Notes on an antibody Fv against a RidA family protein

The most distinctive residue of this site is an arginine. It sits in a target loop otherwise rich in aspartate and glutamate, so a binder must satisfy many negative charges while coping with one prominent positive one. The target is a bacterial RidA family protein, and the binder is an antibody Fv made of VH and VL.

Target sequence: MANHDIDFLPDPDPESISSDVAGFGGLLVSTQIPTRADGSLELGDIVEQSECTLQALKTALEKAGSGMDRVLHLTIYLTDMADRAAFNEVYQRFFSKPWPVRAAVGVAALAVPGMRVEVTAMAARV

Starting Fv, VH then VL: VH: EVQLVQSGPELKKPGASVKVSCKASGYTIDQTAINWVRQAPGQGLEWMGWILGDTGETTYADDFKGRFVFSLDTSVSTAYLQISSLKAEDTAVYYCERFYRRSNWGQGTLVTVSS VL: DIQVTQSPSSLSASVGDRVTITCITSTDIFYSLNWYQQKPGKVPKLLISGAADLQPGVPSRFSGSGSGTDFTLTISSLQPEDVATYYCLQYRYKPKTFGQGTKVEIK

Folding the sequences together gives this model.
């Protein structure tokens, strides 16, 4: 069987060392940080960062021919677990039943000072 | 490698118009924003506004609403700044800048307005 | 519009000196501040994004700190090639606003 079933949607920054979305068979994987439409990082409060991050995920999955309604698993990295309730309020604006599988994890830091949230999603390809 | 190559210097009389081009290569211009930045001779940097690559949406700083128009032609990977009704105080270097976590600048376009 | 006050407007220092440049914003911008370097006759170059995130290829003698309204760019040991004008830019709110610049010279 030909093994050509791995593909990538490149990061909008061609100097990035990561892809925007990677695919294998029927599975897509994407990690998103709070990137605004203009390419700057949203480093405001947790509500603003959560909205920005989930919008970036939605955009990436849609570019890959999928959508938020096809997310199987969402891993949520938070630098402060006290932010989880605020994240969940925003999350419910982007997802609905049936809910994806979730893991919410507290971490000491994310890659950029002031960044409070990062998400990794596994989604079904259309 | 990301590159932004701007059109050459312009010498204009007051009241004329100019269109500065900014051709992008090494990435897909419809994925990121293009910022425009002005630097008058001997002065600091001024953010003029942006155009979003995917939607064409523009935002202008207050001093640049009216006579300054950003546009984008994705078919030739080029952003444009058009300045109408040129005034002497429009004399400056105009930069385009692509930002997506990293920053790449055009080489700048000197626009000189004198009678 | 958000005011960004950069200080000092100019400074002279000796090679090896520690140099500190500050930016103060008129409202809380969290971490949404960039630092740029513009060498004489050259285009601006991003040094630091998000208050403290050093860009690839920028020497480790450059660092950024601060959040909220008070931000600092530090050059731990000034080198001759660091002669430039340095600008901060707030990008939390539109329109984005540059500080007035700090010209750094060698004595």
């Amino acid at each position: 069987m030909a093994n050509h079933d791995i593909d990538f949607l490149p990061d909008p920054d061609p100097e990035s060392i990561s892809s925007d979305v990677a695919g294998f068979g029927g599975l897509l994987v994407s990690t998103q940080i709070p990137t605004r439409a203009d390419g700057s990082l949203e480093l405001g409060d947790i509500v603003e960062q959560s909205e920005c991050t989930l919008q970036a995920l939605k955009t990436a999955l849609e570019k890959a021919g999928s959508g938020m309604d096809r997310v199987l698993h969402l891993t949520i990295y938070l630098t402060d677990m006290a932010d989880r309730a605020a994240f969940n309020e925003v999350y419910q604006r982007f997802f609905s039943k049936p809910w994806p599988v979730r893991a919410a994890v507290g971490v000491a830091a994310l890659a950029v000072p002031g960044m409070r949230v990062e998400v990794t999603a596994m989604a079904a390809r259309v | 490698e990301v590159q932004l190559v701007q059109s050459g210097p312009e010498l204009k009389k007051p009241g004329a118009s100019v269109k500065v081009s900014c051709k992008a290569s090494g990435y897909t211009i419809d994925q990121t924003a293009i910022n425009w930045v002005r630097q008058a001779p001997g002065q600091g940097l001024e953010w003029m506004g942006w155009i979003l690559g995917d939607t064409g949406e523009t935002t202008y700083a207050d001093d640049f609403k009216g006579r300054f128009v950003f546009s984008l032609d994705t078919s030739v990977s080029t952003a444009y700044l058009q300045i109408s009704s040129l005034k002497a105080e429009d004399t400056a270097v105009y930069y385009c800048e692509r930002f997506y976590r990293r920053s790449n600048w055009g080489q700048g376009t000197l626009v000189t307005v004198s009678s | 519009d958000i005011q960004v006050t950069q200080s000092p407007s100019s400074l002279s220092a000796s090679v090896g000196d520690r140099v500190t440049i500050t930016c103060i914003t008129s409202t809380d911008i969290f971490y949404s501040l960039n630092w740029y370097q513009q060498k004489p006759g050259k285009v601006p170059k991003l040094l630091i994004s998000g208050a403290a995130d050093l860009q690839p290829g920028v020497p480790s003698r450059f660092s950024g700190s601060g959040s909220g309204t008070d931000f600092t760019l530090t050059i731990s040991s000034l080198q001759p090639e660091d002669v430039a004008t340095y600008y901060c830019l707030q990008y939390r709110y539109k329109p984005k606003t540059f500080g007035q610049g700090t010209k750094v010279e060698i004595k």

Numbering runs sequentially along each chain as shown, not by an antibody scheme. The arginine is target R36, and its acidic neighbors include D11, D13, E15 and D38. In the starting model, VH CDR-H3 met these acids with R98, R101 and R102, while VL lay over a less polar patch that included L43, V112 and P113. VL R92 had a mixed position, pairing with E42 and E48 but also sitting close to R36.

Every structure and every change in binding described here was computed by a prediction model; nothing was measured in a laboratory. Each design was compared with the incumbent, the best design up to that point.

1. The first design carried one substitution in CDR-L2, VL D53L. Predicted binding was much stronger, and the design became the incumbent. D53 had rested against target V112, a nonpolar residue that offers nothing to a negative charge. L53 touched V112 and L41 only lightly, so the new contacts don't account for the size of the gain. A likely part of the reason is that leucine, unlike aspartate, suits nonpolar surroundings.

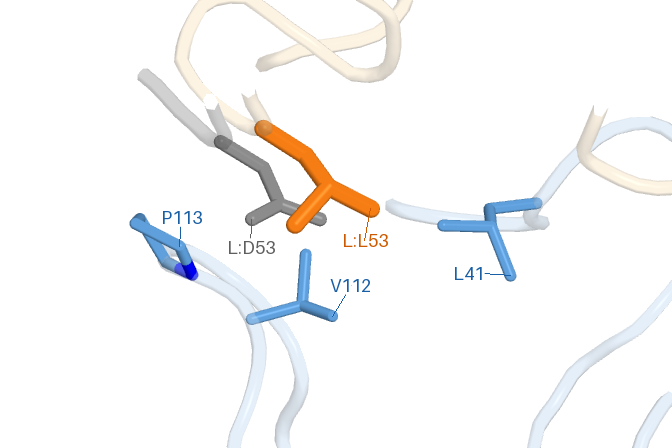
Close-up of VL D53L, with the old side chain gray, the new one orange, and target residues L41, V112 and P113 blue. Dashes in these pictures mark polar contacts in a single prediction; only those that persist from model to model count as bonds in the text.

2. Next came two substitutions together, VH R101S in CDR-H3 and VL L53G in CDR-L2. The pair was predicted to be very harmful, and the incumbent stayed. R101 had formed a salt bridge with target D11, hydrogen-bonded to T35 and packed against I33 and T35. S101 kept the backbone pairing with G39 and hydrogen-bonded to D13, while G53 had no steady target contact. Both replacements are much smaller, and the lost bulk may explain the result, but the two effects can't be separated.

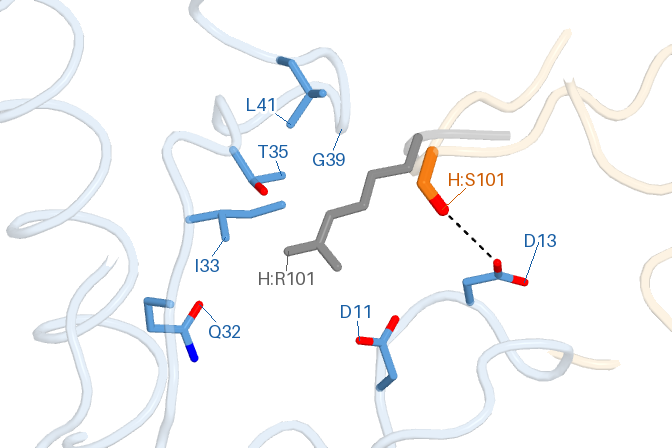
Close-up of VH R101S, with target residues D11, D13, Q32, I33, T35, G39 and L41.

3. This design exchanged one aromatic residue for another in CDR-L3, VL Y91W. Predicted binding was much weaker, so the incumbent was retained. Y91 had packed on target R36, S40 and L41, and its side chain had hydrogen-bonded to the backbone of L41. W91 kept the packing, added L43 and preserved its own backbone hydrogen bond to R36, but lost the bond to L41. Tryptophan is larger than tyrosine, and crowding is one plausible inference.

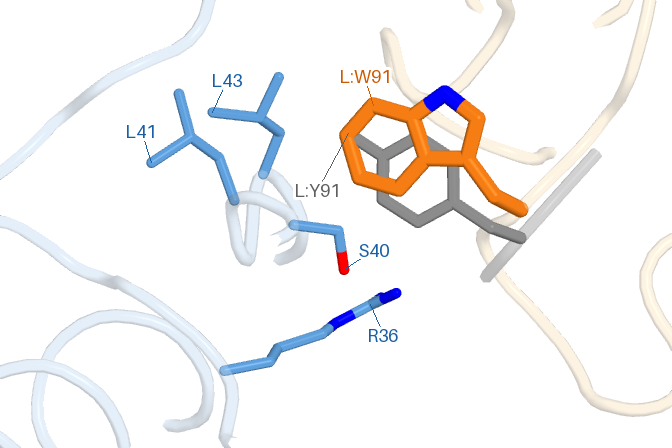
Close-up of VL Y91W, with target residues R36, S40, L41 and L43.

4. The substitution here was VH R102I, in CDR-H3. It was predicted to diminish binding, and the incumbent held. R102 had formed salt bridges with target D13 and E15 and a hydrogen bond to the backbone of E15. I102 only packed on D13. Isoleucine has no charge to offer two acids, which probably explains the loss.

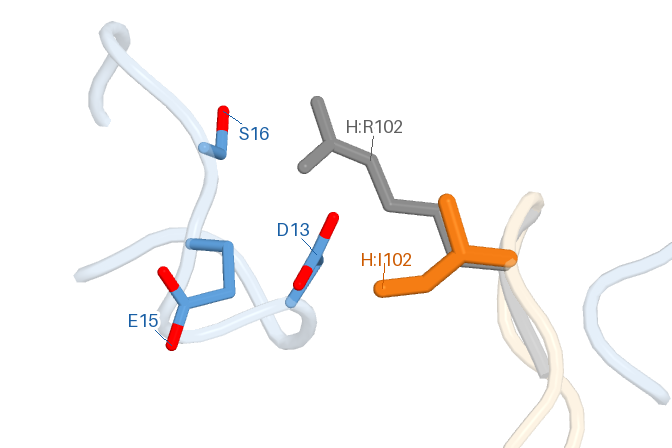
Close-up of VH R102I, with target residues D13, E15 and S16.

5. In CDR-L1, this design tested VL Y31M. Predicted binding was improved, and M31 was carried forward beside L53. Tyrosine and methionine packed on the same target residues, L43, P113 and G114. Elsewhere L53 gained a contact with P113, while VH W50 lost its packing on D38 and VH R102 its hydrogen bond to the backbone of E15. The contact list therefore doesn't settle the matter, though methionine's nonpolar side chain does suit L43 and P113.

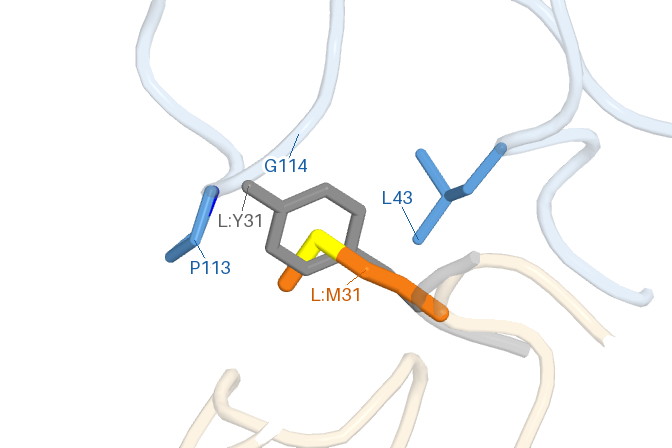
Close-up of VL Y31M, with target residues L43, P113 and G114.

6. VH F99L, in CDR-H3, replaced an aromatic ring with a smaller nonpolar side chain. Predicted binding was reduced, and the incumbent kept its place. Both residues packed on target G39 and S40, so the listed contacts don't explain the drop. The loss of the flat, bulky ring is a reasonable guess.

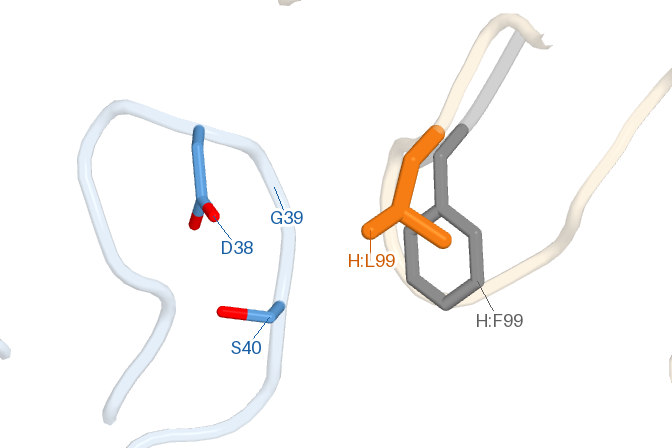
Close-up of VH F99L, with target residues D38, G39 and S40.

7. The next substitution was VL F30P, in CDR-L1. It was predicted to be harmless but brought no gain, so F30 stayed in the incumbent. Phenylalanine had packed on target G44 and D45, whereas proline reached only G44. The contact with D45 apparently contributed little, as might be expected of a nonpolar ring beside an acid.

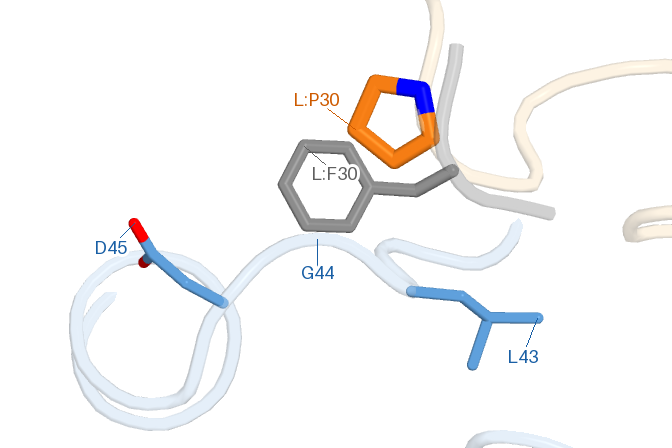
Close-up of VL F30P, with target residues L43, G44 and D45.

8. Two CDR-L1 substitutions were then combined, VL F30K and VL S32M. Together they were predicted to boost binding, and both entered the incumbent. K30 packed on target G44 but no longer on D45, and no salt bridge to that acid appeared. S32 had only brushed R36, L41 and L43, while M32 packed on E42 and L43. Methionine's longer nonpolar side chain may have helped beside L43, but the pair shares the credit because neither change was tested alone.

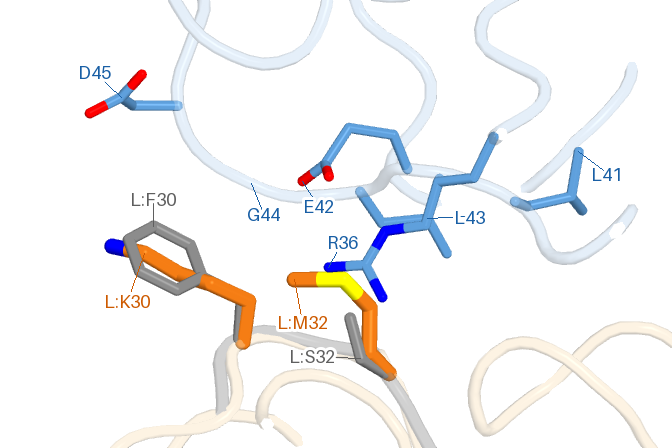
Close-up of VL S32M and VL F30K, with target residues R36, L41, E42, L43, G44 and D45.

9. In CDR-H1, a small polar residue gave way to a large aromatic one, VH T32F. Predicted binding was about the same, and the incumbent remained. T32 had packed on target P12 alone, whereas F32 covered P12, T35, D38 and G39. Meanwhile VH Y27 lost its contact with P14, and VH R101 lost both its salt bridge with D11 and its backbone pairing with G39. Gains and losses may simply have offset each other.

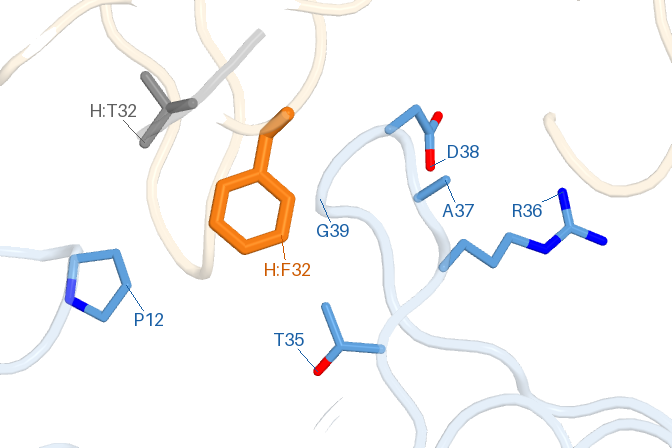
Close-up of VH T32F, with target residues P12, T35, R36, A37, D38 and G39.

10. Another CDR-H1 design carried VH Q31K. The predicted effect was negligible, and Q31 was kept. Glutamine had touched target P12 and K63 only lightly, and lysine retained just the slight contact with P12. A side chain this loosely engaged probably has little influence, and a positive charge gains nothing from K63.

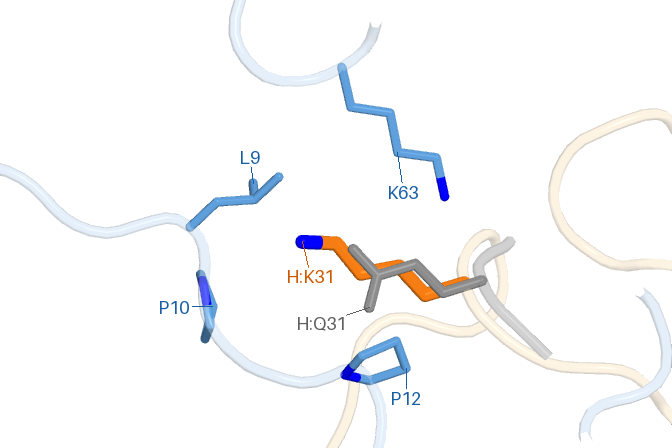
Close-up of VH Q31K, with target residues L9, P10, P12 and K63.

11. This design paired VH W50H in CDR-H2 with VL L53V in CDR-L2. Predicted binding was essentially unchanged, so neither was adopted. H50 packed on target D38, which W50 had only grazed. V53 made light contact with V112 and P113, where L53 had packed on V112. Valine is also nonpolar, which may be why it was tolerated, although a change at one position could have masked a change at the other.

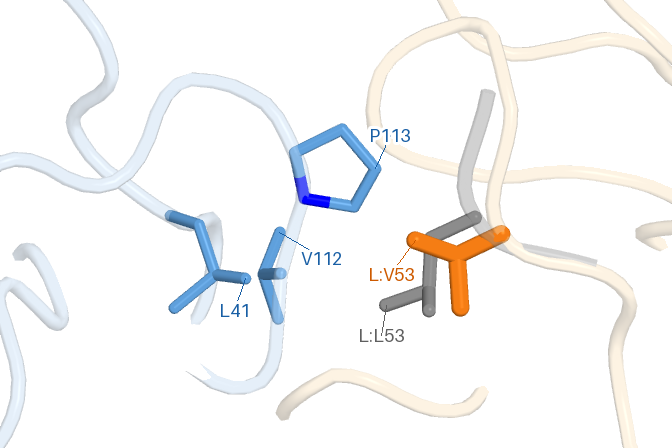
Close-up of VL L53V, with target residues L41, V112 and P113.

12. CDR-H3 was revisited with VH R101L. The substitution was predicted to be harmless, with no advantage over the incumbent. L101 gave up the salt bridge with target D11, the hydrogen bond to T35 and the packing on I33. It kept the backbone pairing with G39 and packed on L41. Nonpolar contact with L41 may have compensated for the lost charge, so arginine does not look essential here.

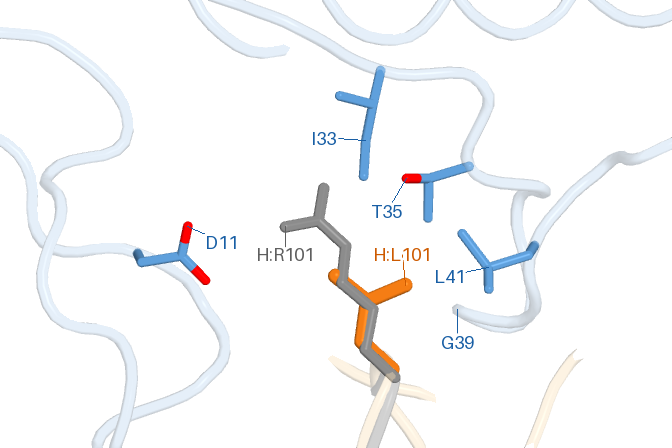
Close-up of VH R101L, with target residues D11, I33, T35, G39 and L41.

13. Two CDR-H3 substitutions followed as a pair, VH R98K and VH Y100V. Predicted binding was weaker, and the incumbent stayed. R98 had hydrogen-bonded to the backbone of target P12, while K98 had no steady contact. Y100 had packed on P12, D13, T35 and G39, but V100 reached only P12 and D13. The smaller side chain at 100 covers less of the target, yet the share owed to each change is unknown.

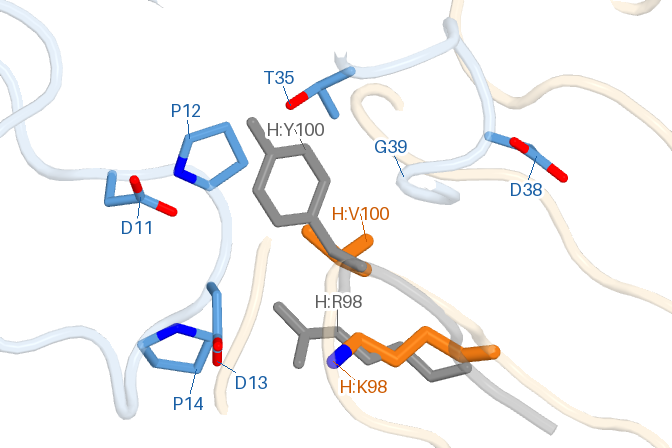
Close-up of VH Y100V and VH R98K, with target residues D11, P12, D13, P14, T35, D38 and G39.

14. Here VH Q31K returned, now joined by VH R102K in CDR-H3. Predicted binding held level, and the incumbent was not replaced. K102 kept the salt bridge with target D13 but lost E15, and K31 now sat near the like-charged K63. The retained positive charge at 102 probably explains why this exchange was tolerated.

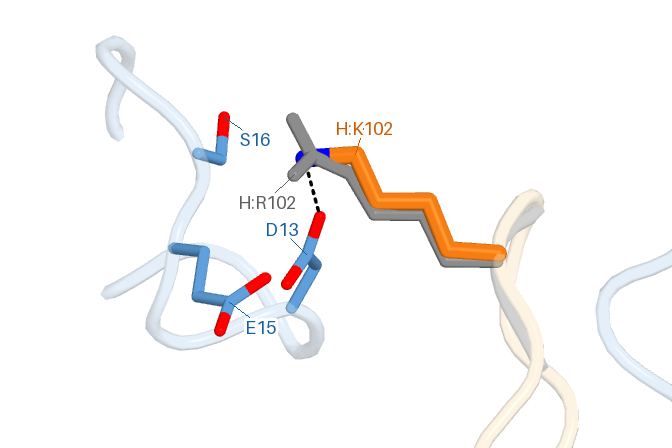
Close-up of VH R102K, with target residues D13, E15 and S16.

15. VH R102K appeared again, this time with VH R98N. The combination was predicted to diminish binding severely, and the incumbent stood. The model gave no reliable placement for either new side chain, so their contacts can't be described. Asparagine lacks arginine's charge and length, which makes position 98 a natural suspect, but R98N was never tested alone.

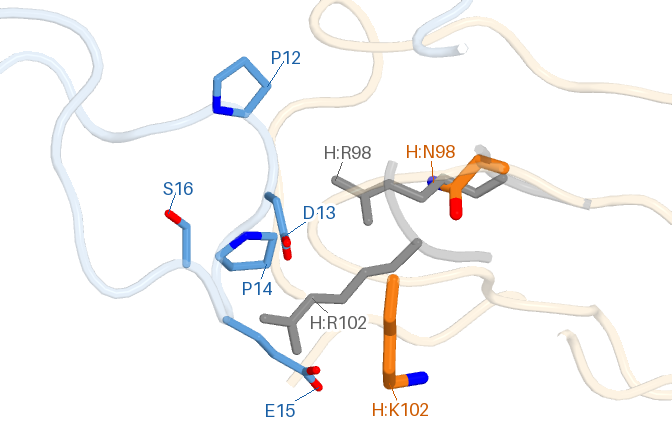
VH R102K and VH R98N laid onto the earlier design's pose, with target residues P12, D13, P14, E15 and S16.

16. In CDR-H2, the substitution was VH L52M. Predicted binding did not change appreciably, and L52 was retained. Both side chains packed on target A37 and D38. They are similar in size and both nonpolar, so a neutral result is unsurprising.

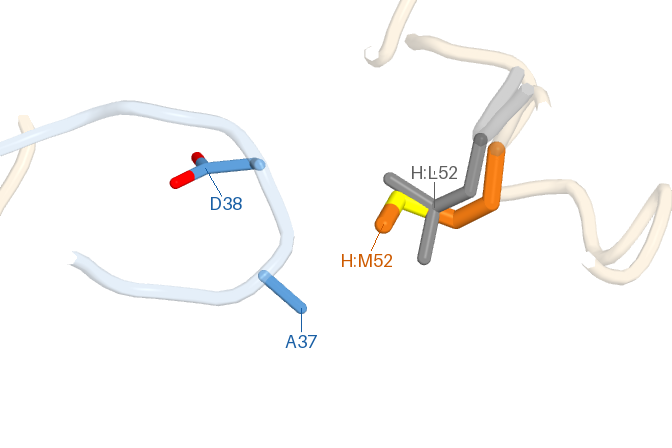
Close-up of VH L52M, with target residues A37 and D38.

17. The last design joined VH R101H in CDR-H3 with VL Y91I in CDR-L3. The two were predicted to be harmless together, and the incumbent was unchanged. H101 lost the salt bridge with target D11 but kept the hydrogen bond to T35 and packed on T35 and L41. I91 kept only its backbone hydrogen bond to R36. Isoleucine is smaller than tyrosine, so it should avoid crowding, though offsetting effects can't be excluded.

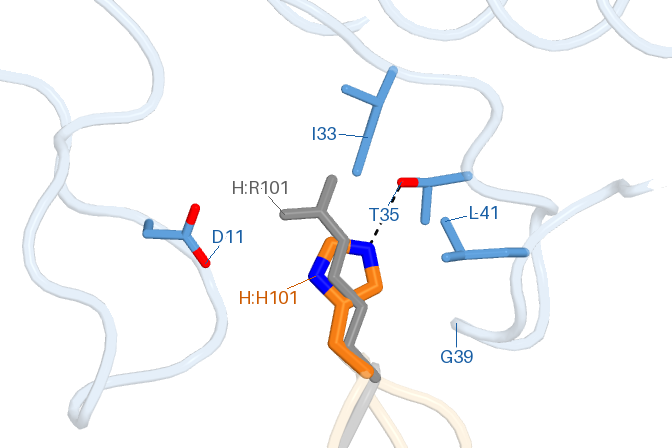
Close-up of VH R101H, with target residues D11, I33, T35, G39 and L41.

The best design overall was therefore the one from paragraph 8. It carried VL D53L, Y31M, F30K and S32M on an unchanged VH, and its predicted binding was far stronger than that of the starting Fv.

Final Fv, VH then VL: VH: EVQLVQSGPELKKPGASVKVSCKASGYTIDQTAINWVRQAPGQGLEWMGWILGDTGETTYADDFKGRFVFSLDTSVSTAYLQISSLKAEDTAVYYCERFYRRSNWGQGTLVTVSS VL: DIQVTQSPSSLSASVGDRVTITCITSTDIKMMLNWYQQKPGKVPKLLISGAALLQPGVPSRFSGSGSGTDFTLTISSLQPEDVATYYCLQYRYKPKTFGQGTKVEIK

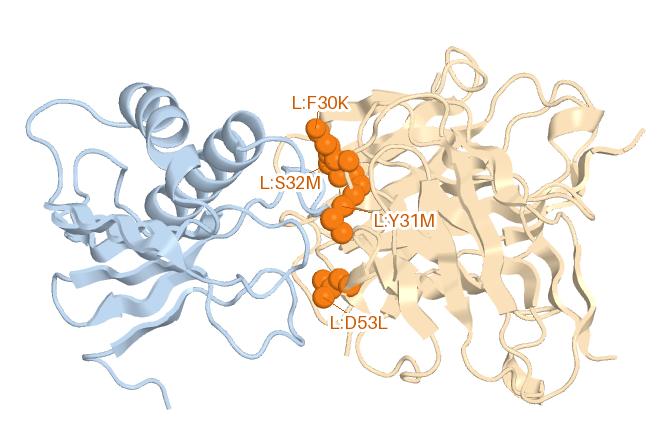
The whole final complex, with the target pale blue, the binder pale orange, and the side chains that differ from the start shown as orange spheres.

What does this target want from a binder? Along the acidic loops, the predictions favor a positive side chain at VH 102, facing target D13 and E15. Arginine served there and lysine was tolerated in one pairing, but isoleucine was not. Arginine at VH 98 is also the safer choice, since both designs that replaced it fell, though each carried a second change.

VH 101 is more permissive. Leucine was tolerated alone and histidine in a pair, while serine appeared only in a failed pair, so a side chain of reasonable size seems to matter more than charge. The predictions favor phenylalanine over leucine at VH 99, and probably a large aromatic residue at VH 100, where valine was tested only alongside another change.

On the VL side, the patch around target L43, V112 and P113 favors nonpolar side chains: leucine rather than aspartate at 53, and methionine rather than tyrosine at 31. Lysine at 30 and methionine at 32 are supported only as a pair. At VL 91, tryptophan is best avoided; tyrosine remains the sound choice, and isoleucine was tolerated in combination. VH 31, 32 and 52 accepted the changes tried without benefit, so they look like poor places to seek large gains.